Biochemist: The target is a response regulatory domain-containing protein from Salinarimonas: MNTVLLVDADVIVRNQLAEFLRECGLRVVEASSAEEARTFLAEAALGIDVVLVDARLPGTETAFALRGFVASAHPEATVILAGSLDKAVDHAADLCEDGPDMPKPYDPKSVLDRIKRLRAERDRES

The starting design is a 63-residue minibinder: SGERRRRDAAEVAKLVRMYVKLTRTGIMTEEEAVEAIRRRARKEPEKRDVYERVIREFRRAMQ

Co-folded model of the target and the binder:
């Protein structure tokens, strides 16, 4: 089973990327922090294959620390650090291409544009 | 000790939140979550009381 642990503190980015990945047939577990991510990684029943994590993850534990933990405690899982929104979308698209043999009726650029619109709307309302 | 009790209570709360989230989002069934918690108890017998509490709180939260 191809299970992605998606780690991002921005609820808009996380929800949109998770929806995109699920539409490609991937199972997605969402975490908003490195601490929450560790809790999911410790659950063997989830069978996490890939960790897609925002490199700018806020909080006391960095994305780099999380990568080190996965490398030592869960070496079967691949960690992908996304340094920007554009890269996070690109990585999600790559995972979709490499995922289950399913039709891919989506357009990564439209996902990126939707995220940008939603974030701009949120920022105007704050 | 007091610190151990606080740590155990925090662990119970964290695990219950996780399994509730996994079950309500369809990642696991209730039965799968209970079995996952029982597997933790088998791997760490010294913490059996912690995991038994997780099961009780999880079932209560799902009702």
């Amino acid at each position: 089973m191809n299970t992605v642990l998606l780690v991002d503190a921005d609820v808009i980015v996380r929800n949109q990327l998770a929806e995109f990945l699920r539409e490609c047939g991937l199972r997605v577990v969402e975490a908003s922090s490195a601490e929450e991510a560790r809790t999911f990684l410790a659950e063997a029943a989830l069978g996490i294959d890939v960790v897609l994590v925002d490199a700018r993850l806020p909080g006391t534990e960095t994305a780099f620390a999380l990568r080190g933990f996965v490398a030592s405690a869960h070496p079967e899982a691949t960690v992908i650090l996304a340094g920007s929104l554009d890269k996070a979308v690109d990585h999600a698209a790559d995972l979709c291409e490499d995922g289950p043999d399913m039709p891919k009726p989506y357009d990564p650029k439209s996902v990126l544009d939707r995220i940008k619109r939603l974030r701009a709307e949120r920022d105007r309302e704050s | 000790s007091g610190e151990r009790r606080r740590r155990d209570a925090a662990e119970v709360a964290k695990l219950v939140r996780m399994y509730v989230k996994l079950t309500r989002t369809g990642i696991m069934t209730e039965e799968e979550a209970v079995e996952a918690i029982r597997r933790r108890a088998r791997k760490e017998p010294e913490k059996r009381d912690v995991y038994e509490r997780v099961i009780r709180e999880f079932r209560r939260a799902m009702q």

Where do they meet?

Structural biologist: On a target surface combining hydrophobic Val29, Phe40 and Leu46 with acidic Glu36 and Glu43. The binder presents Lys14, Met18, Tyr19, Lys21 and Leu22 from its first helix, Ile27 and Met28 from the following loop, and Arg40 from its second helix. All structures and binding effects here are model predictions, and experiments might disagree.

Biochemist: Do the binder mutations K14T, Y19R and R40H damage binding?

Structural biologist: They do; predicted binding suffers badly, with no reliable pose. In the starting design, Lys14 rests on target Thr39, while Tyr19 hydrogen-bonds to target Glu43 and Arg40 forms a salt bridge with it. Histidine is shorter than arginine and mostly neutral, so that bridge is a plausible casualty. We keep the starting design as the running best.

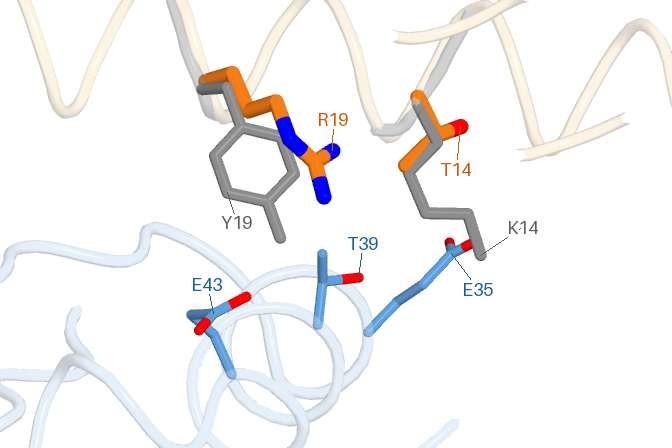
Y19R and K14T overlaid on the earlier pose near target Glu35, Thr39 and Glu43, with old side chains gray, new ones orange and target residues blue. In every panel, a dashed line is a polar contact in that particular model; some don't hold up in repeat predictions, and the text doesn't count them.

Biochemist: Would the mutant with R6E, A9E, R17G and R39K bind less well than the running best?

Structural biologist: No, it is predicted to bind far better, and becomes the running best. Binder Arg39 only grazes target Ala45, and none of the new residues makes steady contact. Binder Ile27 does gain a backbone hydrogen bond to target Arg27. Easing charge repulsion in the arginine-rich first helix may help, but no single mutation can take the credit.

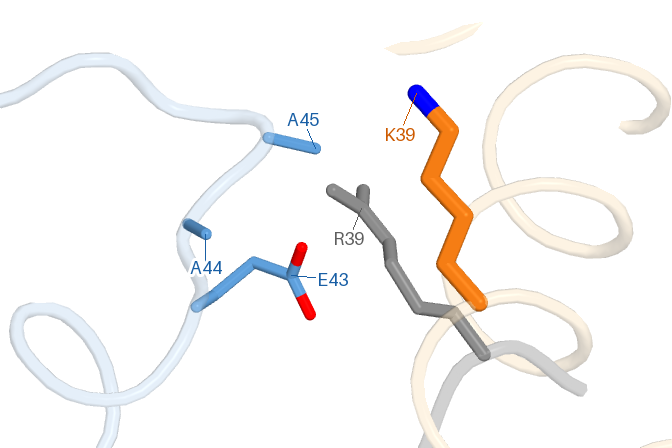
R39K beside target Glu43, Ala44 and Ala45.

Biochemist: After E6R, K43A and V54A, does the binder attach better?

Structural biologist: No, far less well in the model, which cannot place it confidently. None of these positions holds the target steadily in the running best, so contacts don't explain the loss. Restoring Arg6 or trimming Val54 in the third helix might unsettle the binder itself.

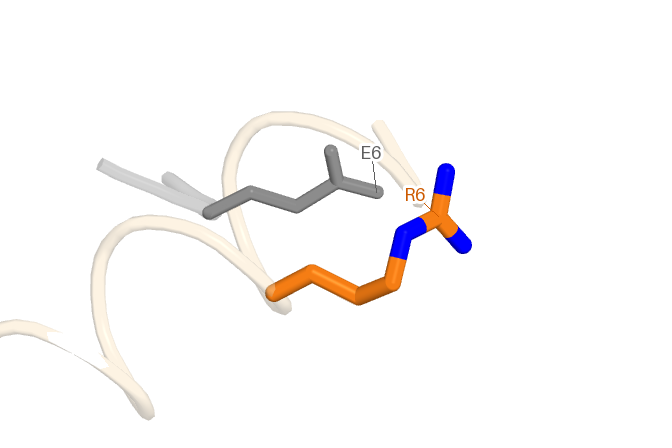
E6R, with no target residue close enough to draw.

Biochemist: Is binding impaired by M18K, I27Q and R40K?

Structural biologist: Yes, severely in the prediction, and the pose becomes uncertain. Binder Met18 lies against target Thr39, Phe40 and Glu43, and binder Ile27 against target Arg27 and Val29. Polar replacements probably suit those partly greasy surfaces poorly. Lys40 keeps the charge but lacks arginine's broad hydrogen-bonding head.

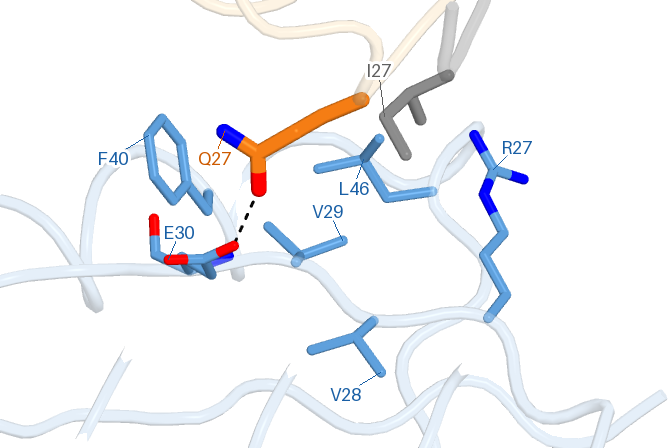
I27Q among target Arg27, Val29, Phe40 and Leu46.

Biochemist: For Y19M, L22M, A36V and R40M, which way does binding move?

Structural biologist: Sharply downward, with no trustworthy pose predicted. Methionine supplies neither binder Tyr19's hydroxyl nor Arg40's charge, which could leave target Glu43 without its polar partners. The mutant also alters Leu22, which nestles against target Val29, Phe40 and Leu46, and enlarges Ala36 at the rim.

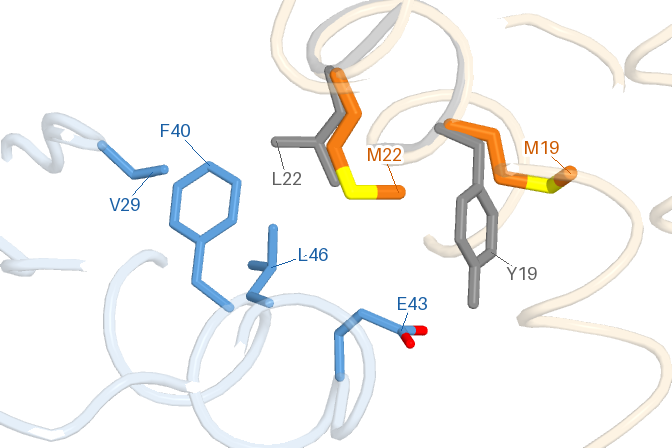
L22M and Y19M overlaid on the earlier pose near target Val29, Phe40, Glu43 and Leu46.

Biochemist: Assess whether R7E, I37A and R48K damage binding.

Structural biologist: They don't; predicted binding improves, and all three carry forward into the new running best. These positions make no steady target contact before or after, so the interface offers no direct explanation. Glu7 further breaks up the binder's run of arginines, which may steady the first helix.

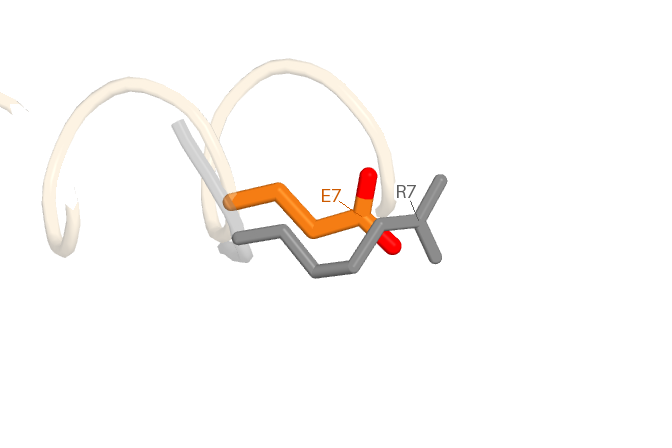
R7E, with no target residue within drawing range.

Biochemist: Would Y19L, K21Y, L22I and I27V leave it binding less well?

Structural biologist: Yes, far less well by prediction, with no convincing placement. Binder Lys21 pairs its charge with target Glu36 and lays its chain on target Phe40. Tyrosine could pack there but cannot form the salt bridge, and Leu19 cannot hydrogen-bond to target Glu43. Ile22 and Val27 also reshape the hydrophobic contact.

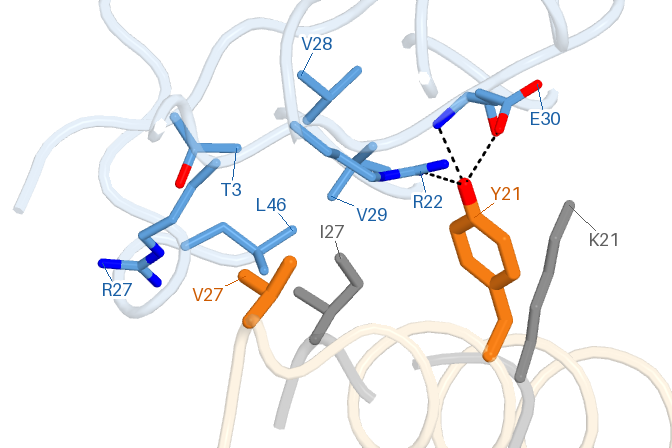
K21Y and I27V near target Arg27, Val29, Glu30 and Leu46.

Biochemist: Does it attach better after K21M, I27E and A36I?

Structural biologist: No, modelled attachment is much weaker and its geometry unclear. Met21 resembles lysine without the charge that target Glu36 attracts. Glu27 might pair with target Arg27, but would bring a carboxylate beside hydrophobic Val29. Binder Ala36 just brushes target Glu43 and Ala45, so isoleucine may crowd them.

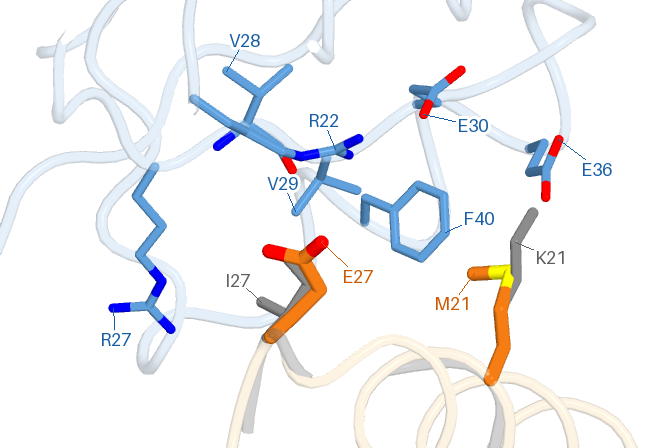
I27E and K21M overlaid on the earlier pose near target Arg27, Val29, Glu36 and Phe40.

Biochemist: Do K21A, I27V, M28Q and R40E impair binding?

Structural biologist: Yes, heavily; the prediction settles on no pose. Ala21 cannot bridge to target Glu36, and Glu40 would face target Glu43 with a like charge. Binder Met28 covers target Glu43, Ala45 and Leu46, a job glutamine's polar tip probably does less well.

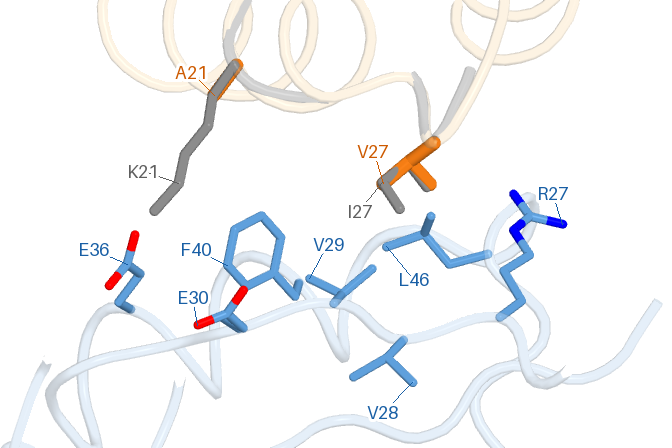
I27V and K21A overlaid on the earlier pose near target Arg27, Val29, Glu36 and Phe40.

Biochemist: What is the direction of change with T25S, I27L, K43N and A61F?

Structural biologist: Downward: predicted binding deteriorates greatly, although this mutant keeps a pose. Binder Leu27 sits against target Arg27 and Val29 as isoleucine does, and makes a backbone hydrogen bond to Arg27 that the running best now lacks. Asn43 loses a glancing touch on target Ala44, and positions 25 and 61 stay out of steady contact. Those differences don't account for such a drop.

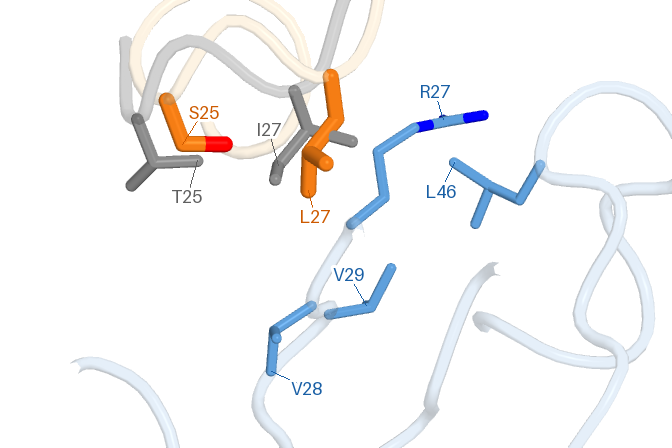
I27L and T25S near target Arg27, Val28, Val29 and Leu46.

Biochemist: Do K14Q, M18V, I27K and R40Q damage binding?

Structural biologist: They do; computed binding falls steeply, without a dependable pose. Valine is shorter than binder Met18 and unlikely to span target Thr39, Phe40 and Glu43. Lys27 would put a positive charge next to target Arg27, while neutral Gln40 forfeits the salt bridge to target Glu43.

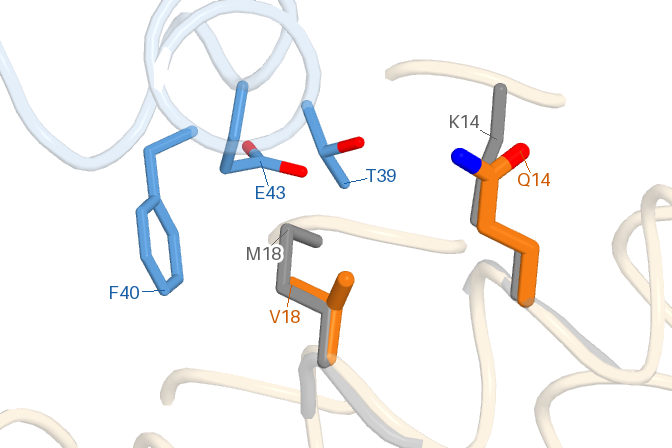
M18V and K14Q overlaid on the earlier pose near target Thr39, Phe40 and Glu43.

Biochemist: Would the K14L, Y19M, I27D and A36N mutant bind less well than the running best?

Structural biologist: Yes, much less well, according to a prediction that leaves its position unresolved. Aspartate offers little of the nonpolar surface that binder Ile27 lays on target Arg27 and Val29, and Met19 again removes the hydroxyl serving target Glu43. Either could contribute, as could the other two mutations.

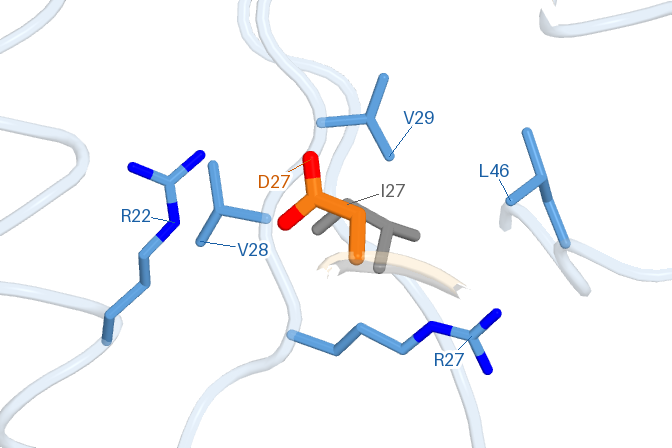
I27D overlaid on the earlier pose near target Arg27, Val29 and Leu46.

Biochemist: After K14A, K21I, L22W and I27D, is attachment better?

Structural biologist: No, it is predicted to be far worse, with no clear docking. Tryptophan may be too bulky for binder Leu22's place among target Val29, Phe40 and Leu46. Ala14 would hardly reach target Thr39, Ile21 has no charge for target Glu36, and Asp27 again replaces a hydrophobic contact.

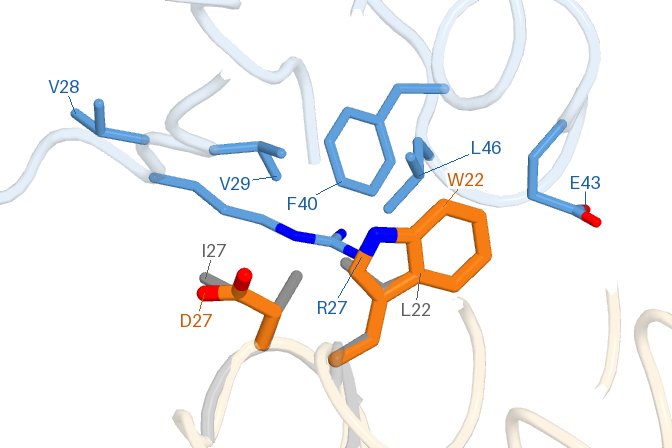
L22W and I27D overlaid on the earlier pose near target Arg27, Val29, Phe40 and Leu46.

Biochemist: Is binding impaired by K14Y, Y19F, L22R and A36S?

Structural biologist: Yes, the model has it greatly impaired and finds no firm pose. Arg22 would push a charge into the target's hydrophobic patch. Phe19 keeps the ring that leans on target Glu43 but drops the hydrogen bond. With Arg22 in the same mutant, we cannot tell what the hydroxyl alone is worth.

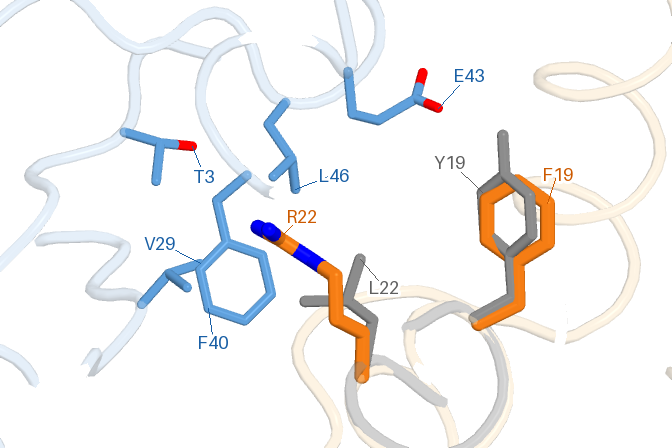
L22R and Y19F overlaid on the earlier pose near target Val29, Phe40, Glu43 and Leu46.

Biochemist: Which way does binding go with K14R, K21R, A36R and K43E?

Structural biologist: Steeply downward in the prediction, with the pose in doubt. Arg14 and Arg21 preserve the charges near target Thr39 and Glu36, so positive charge there is apparently not enough. Arginine may fit differently, or may be too large at binder position 36, where alanine skims target Glu43 and Ala45. The binder's new Glu43 also adds acid near an acidic surface.

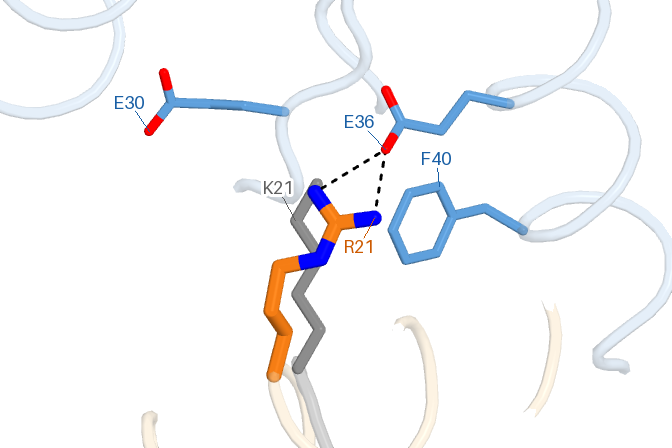
K21R near target Glu30, Glu36 and Phe40.

Biochemist: Assess whether Y19L, L22Y, I27V and R40Q damage binding.

Structural biologist: They do; expected binding suffers greatly, and no credible pose emerges. Leu19 and Gln40 remove the existing hydrogen bond and salt bridge to target Glu43. Tyr22 brings a larger, polar-tipped ring to target Val29, Phe40 and Leu46, so polar pairing and packing may both suffer.

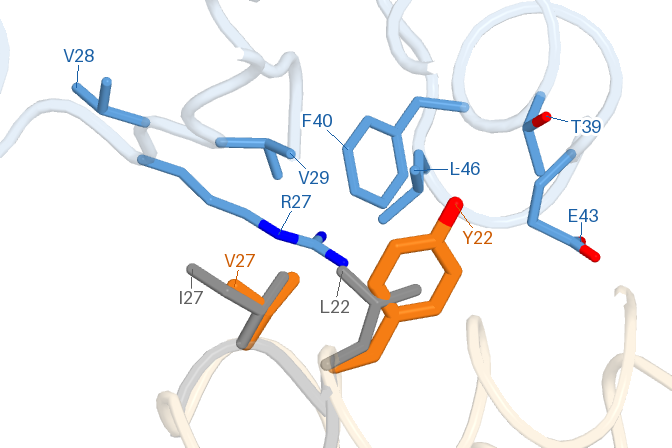
L22Y and I27V overlaid on the earlier pose near target Arg27, Val29, Phe40 and Leu46.

Biochemist: Would K14H, Y19M, I27F and R40H make it bind less well?

Structural biologist: Yes, far less well as modelled, and without a settled pose. Met19 and His40 are probably poor partners for target Glu43. Phe27 stays hydrophobic, but its flat ring may not fit against target Arg27 and Val29 as isoleucine does.

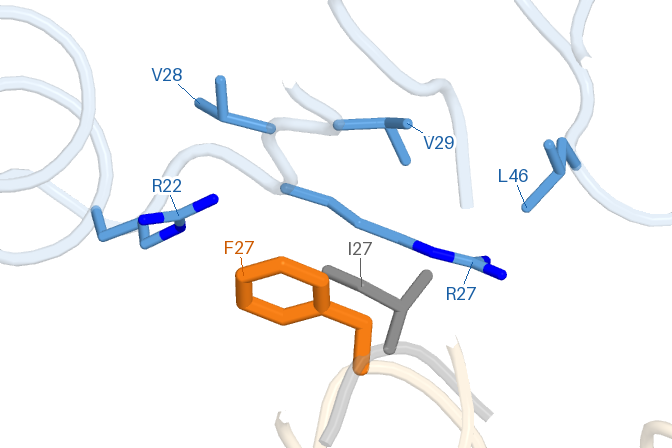
I27F overlaid on the earlier pose near target Arg27, Val29 and Leu46.

Biochemist: Does the binder attach better with K14I, M28K, R40A and K43R?

Structural biologist: No, predicted attachment is far poorer, with no reliable placement. Ala40 gives up the salt bridge to target Glu43. Lys28 might in principle replace it, but would carry a charge to where methionine covers target Ala45 and Leu46. Nothing suggests that it compensates.

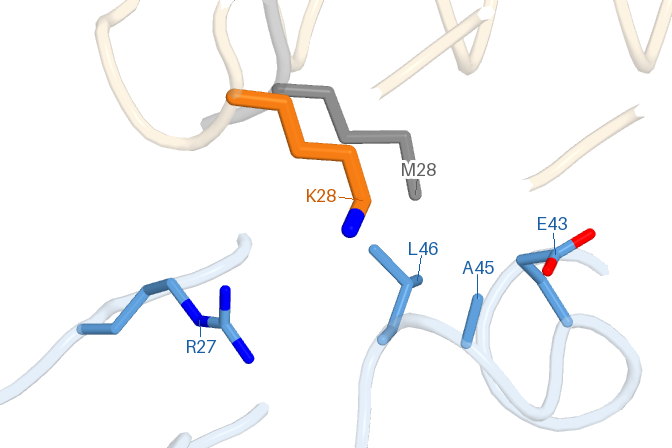
M28K near target Arg27, Glu43, Ala45 and Leu46.

Biochemist: Is binding impaired by R5E, A10E, A13K and Y51F?

Structural biologist: Not at all; it is enhanced in the prediction, and this mutant becomes the running best. None of these positions touches the target steadily, before or after, but binder Arg40 now also packs against target Ala42. Glu10 and Lys13 are spaced to pair along the first helix and might stabilize it, though their effect isn't isolated.

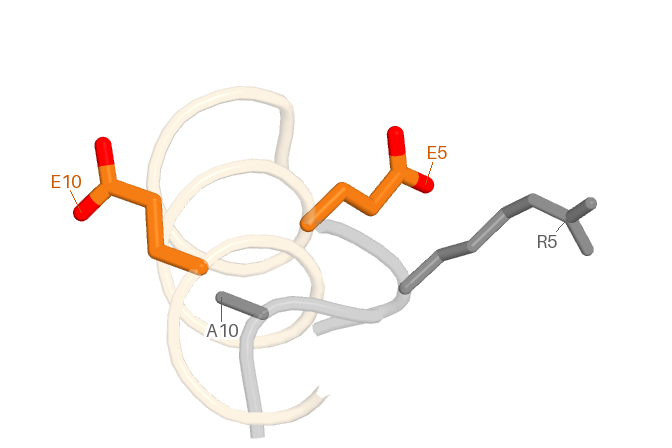
R5E and A10E, with no target residue near enough to show.

Biochemist: Which design is best overall?

Structural biologist: That last mutant: SGEREEEDEEEVKKLVGMYVKLTRTGIMTEEEAVEAARKRARKEPEKKDVFERVIREFRRAMQ

It carries R5E, R6E, R7E, A9E, A10E, A13K, R17G, I37A, R39K, R48K and Y51F. It is predicted to bind far better than the starting design, with a confident interface that keeps all the original main contact residues.

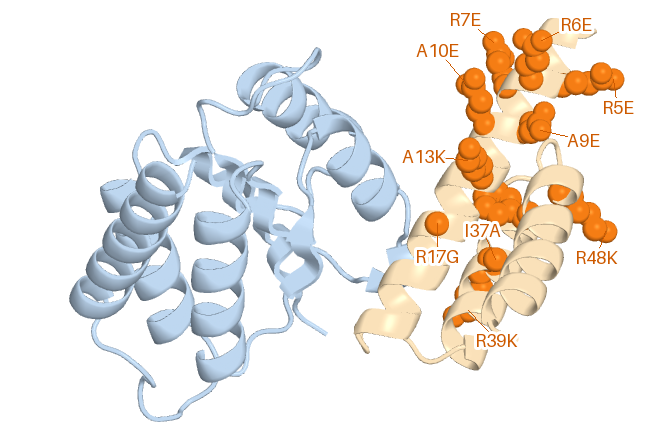
The final complex, with the target pale blue, the binder pale orange and side chains that differ from the start as orange spheres.

Biochemist: So what does this target want from a binder?

Structural biologist: The predictions favor a hydrophobic center with matched polar partners around it. Binder Leu22 covers target Val29, Phe40 and Leu46, flanked by Met18 on Thr39 and Phe40, Ile27 on Arg27 and Val29, and Met28 on Glu43 and Leu46. These positions appear to want medium-sized nonpolar side chains.

Target Glu43 takes a hydrogen bond from binder Tyr19 and a salt bridge from Arg40. Binder Lys21 bridges to target Glu36 and hydrogen-bonds to the Glu30 backbone, while Lys14 rests on target Thr39 and, in the final design, bridges to Glu35.

The predictions disfavor mutants that put charges or bulky rings in the center, strip the target's glutamates of partners, or enlarge binder Ala36. Since mutations always come in groups, each position's preference is an inference. Distant changes can hurt too, but every predicted gain keeps the main contacts and includes swapping an arginine for glutamate near the binder's N-terminus.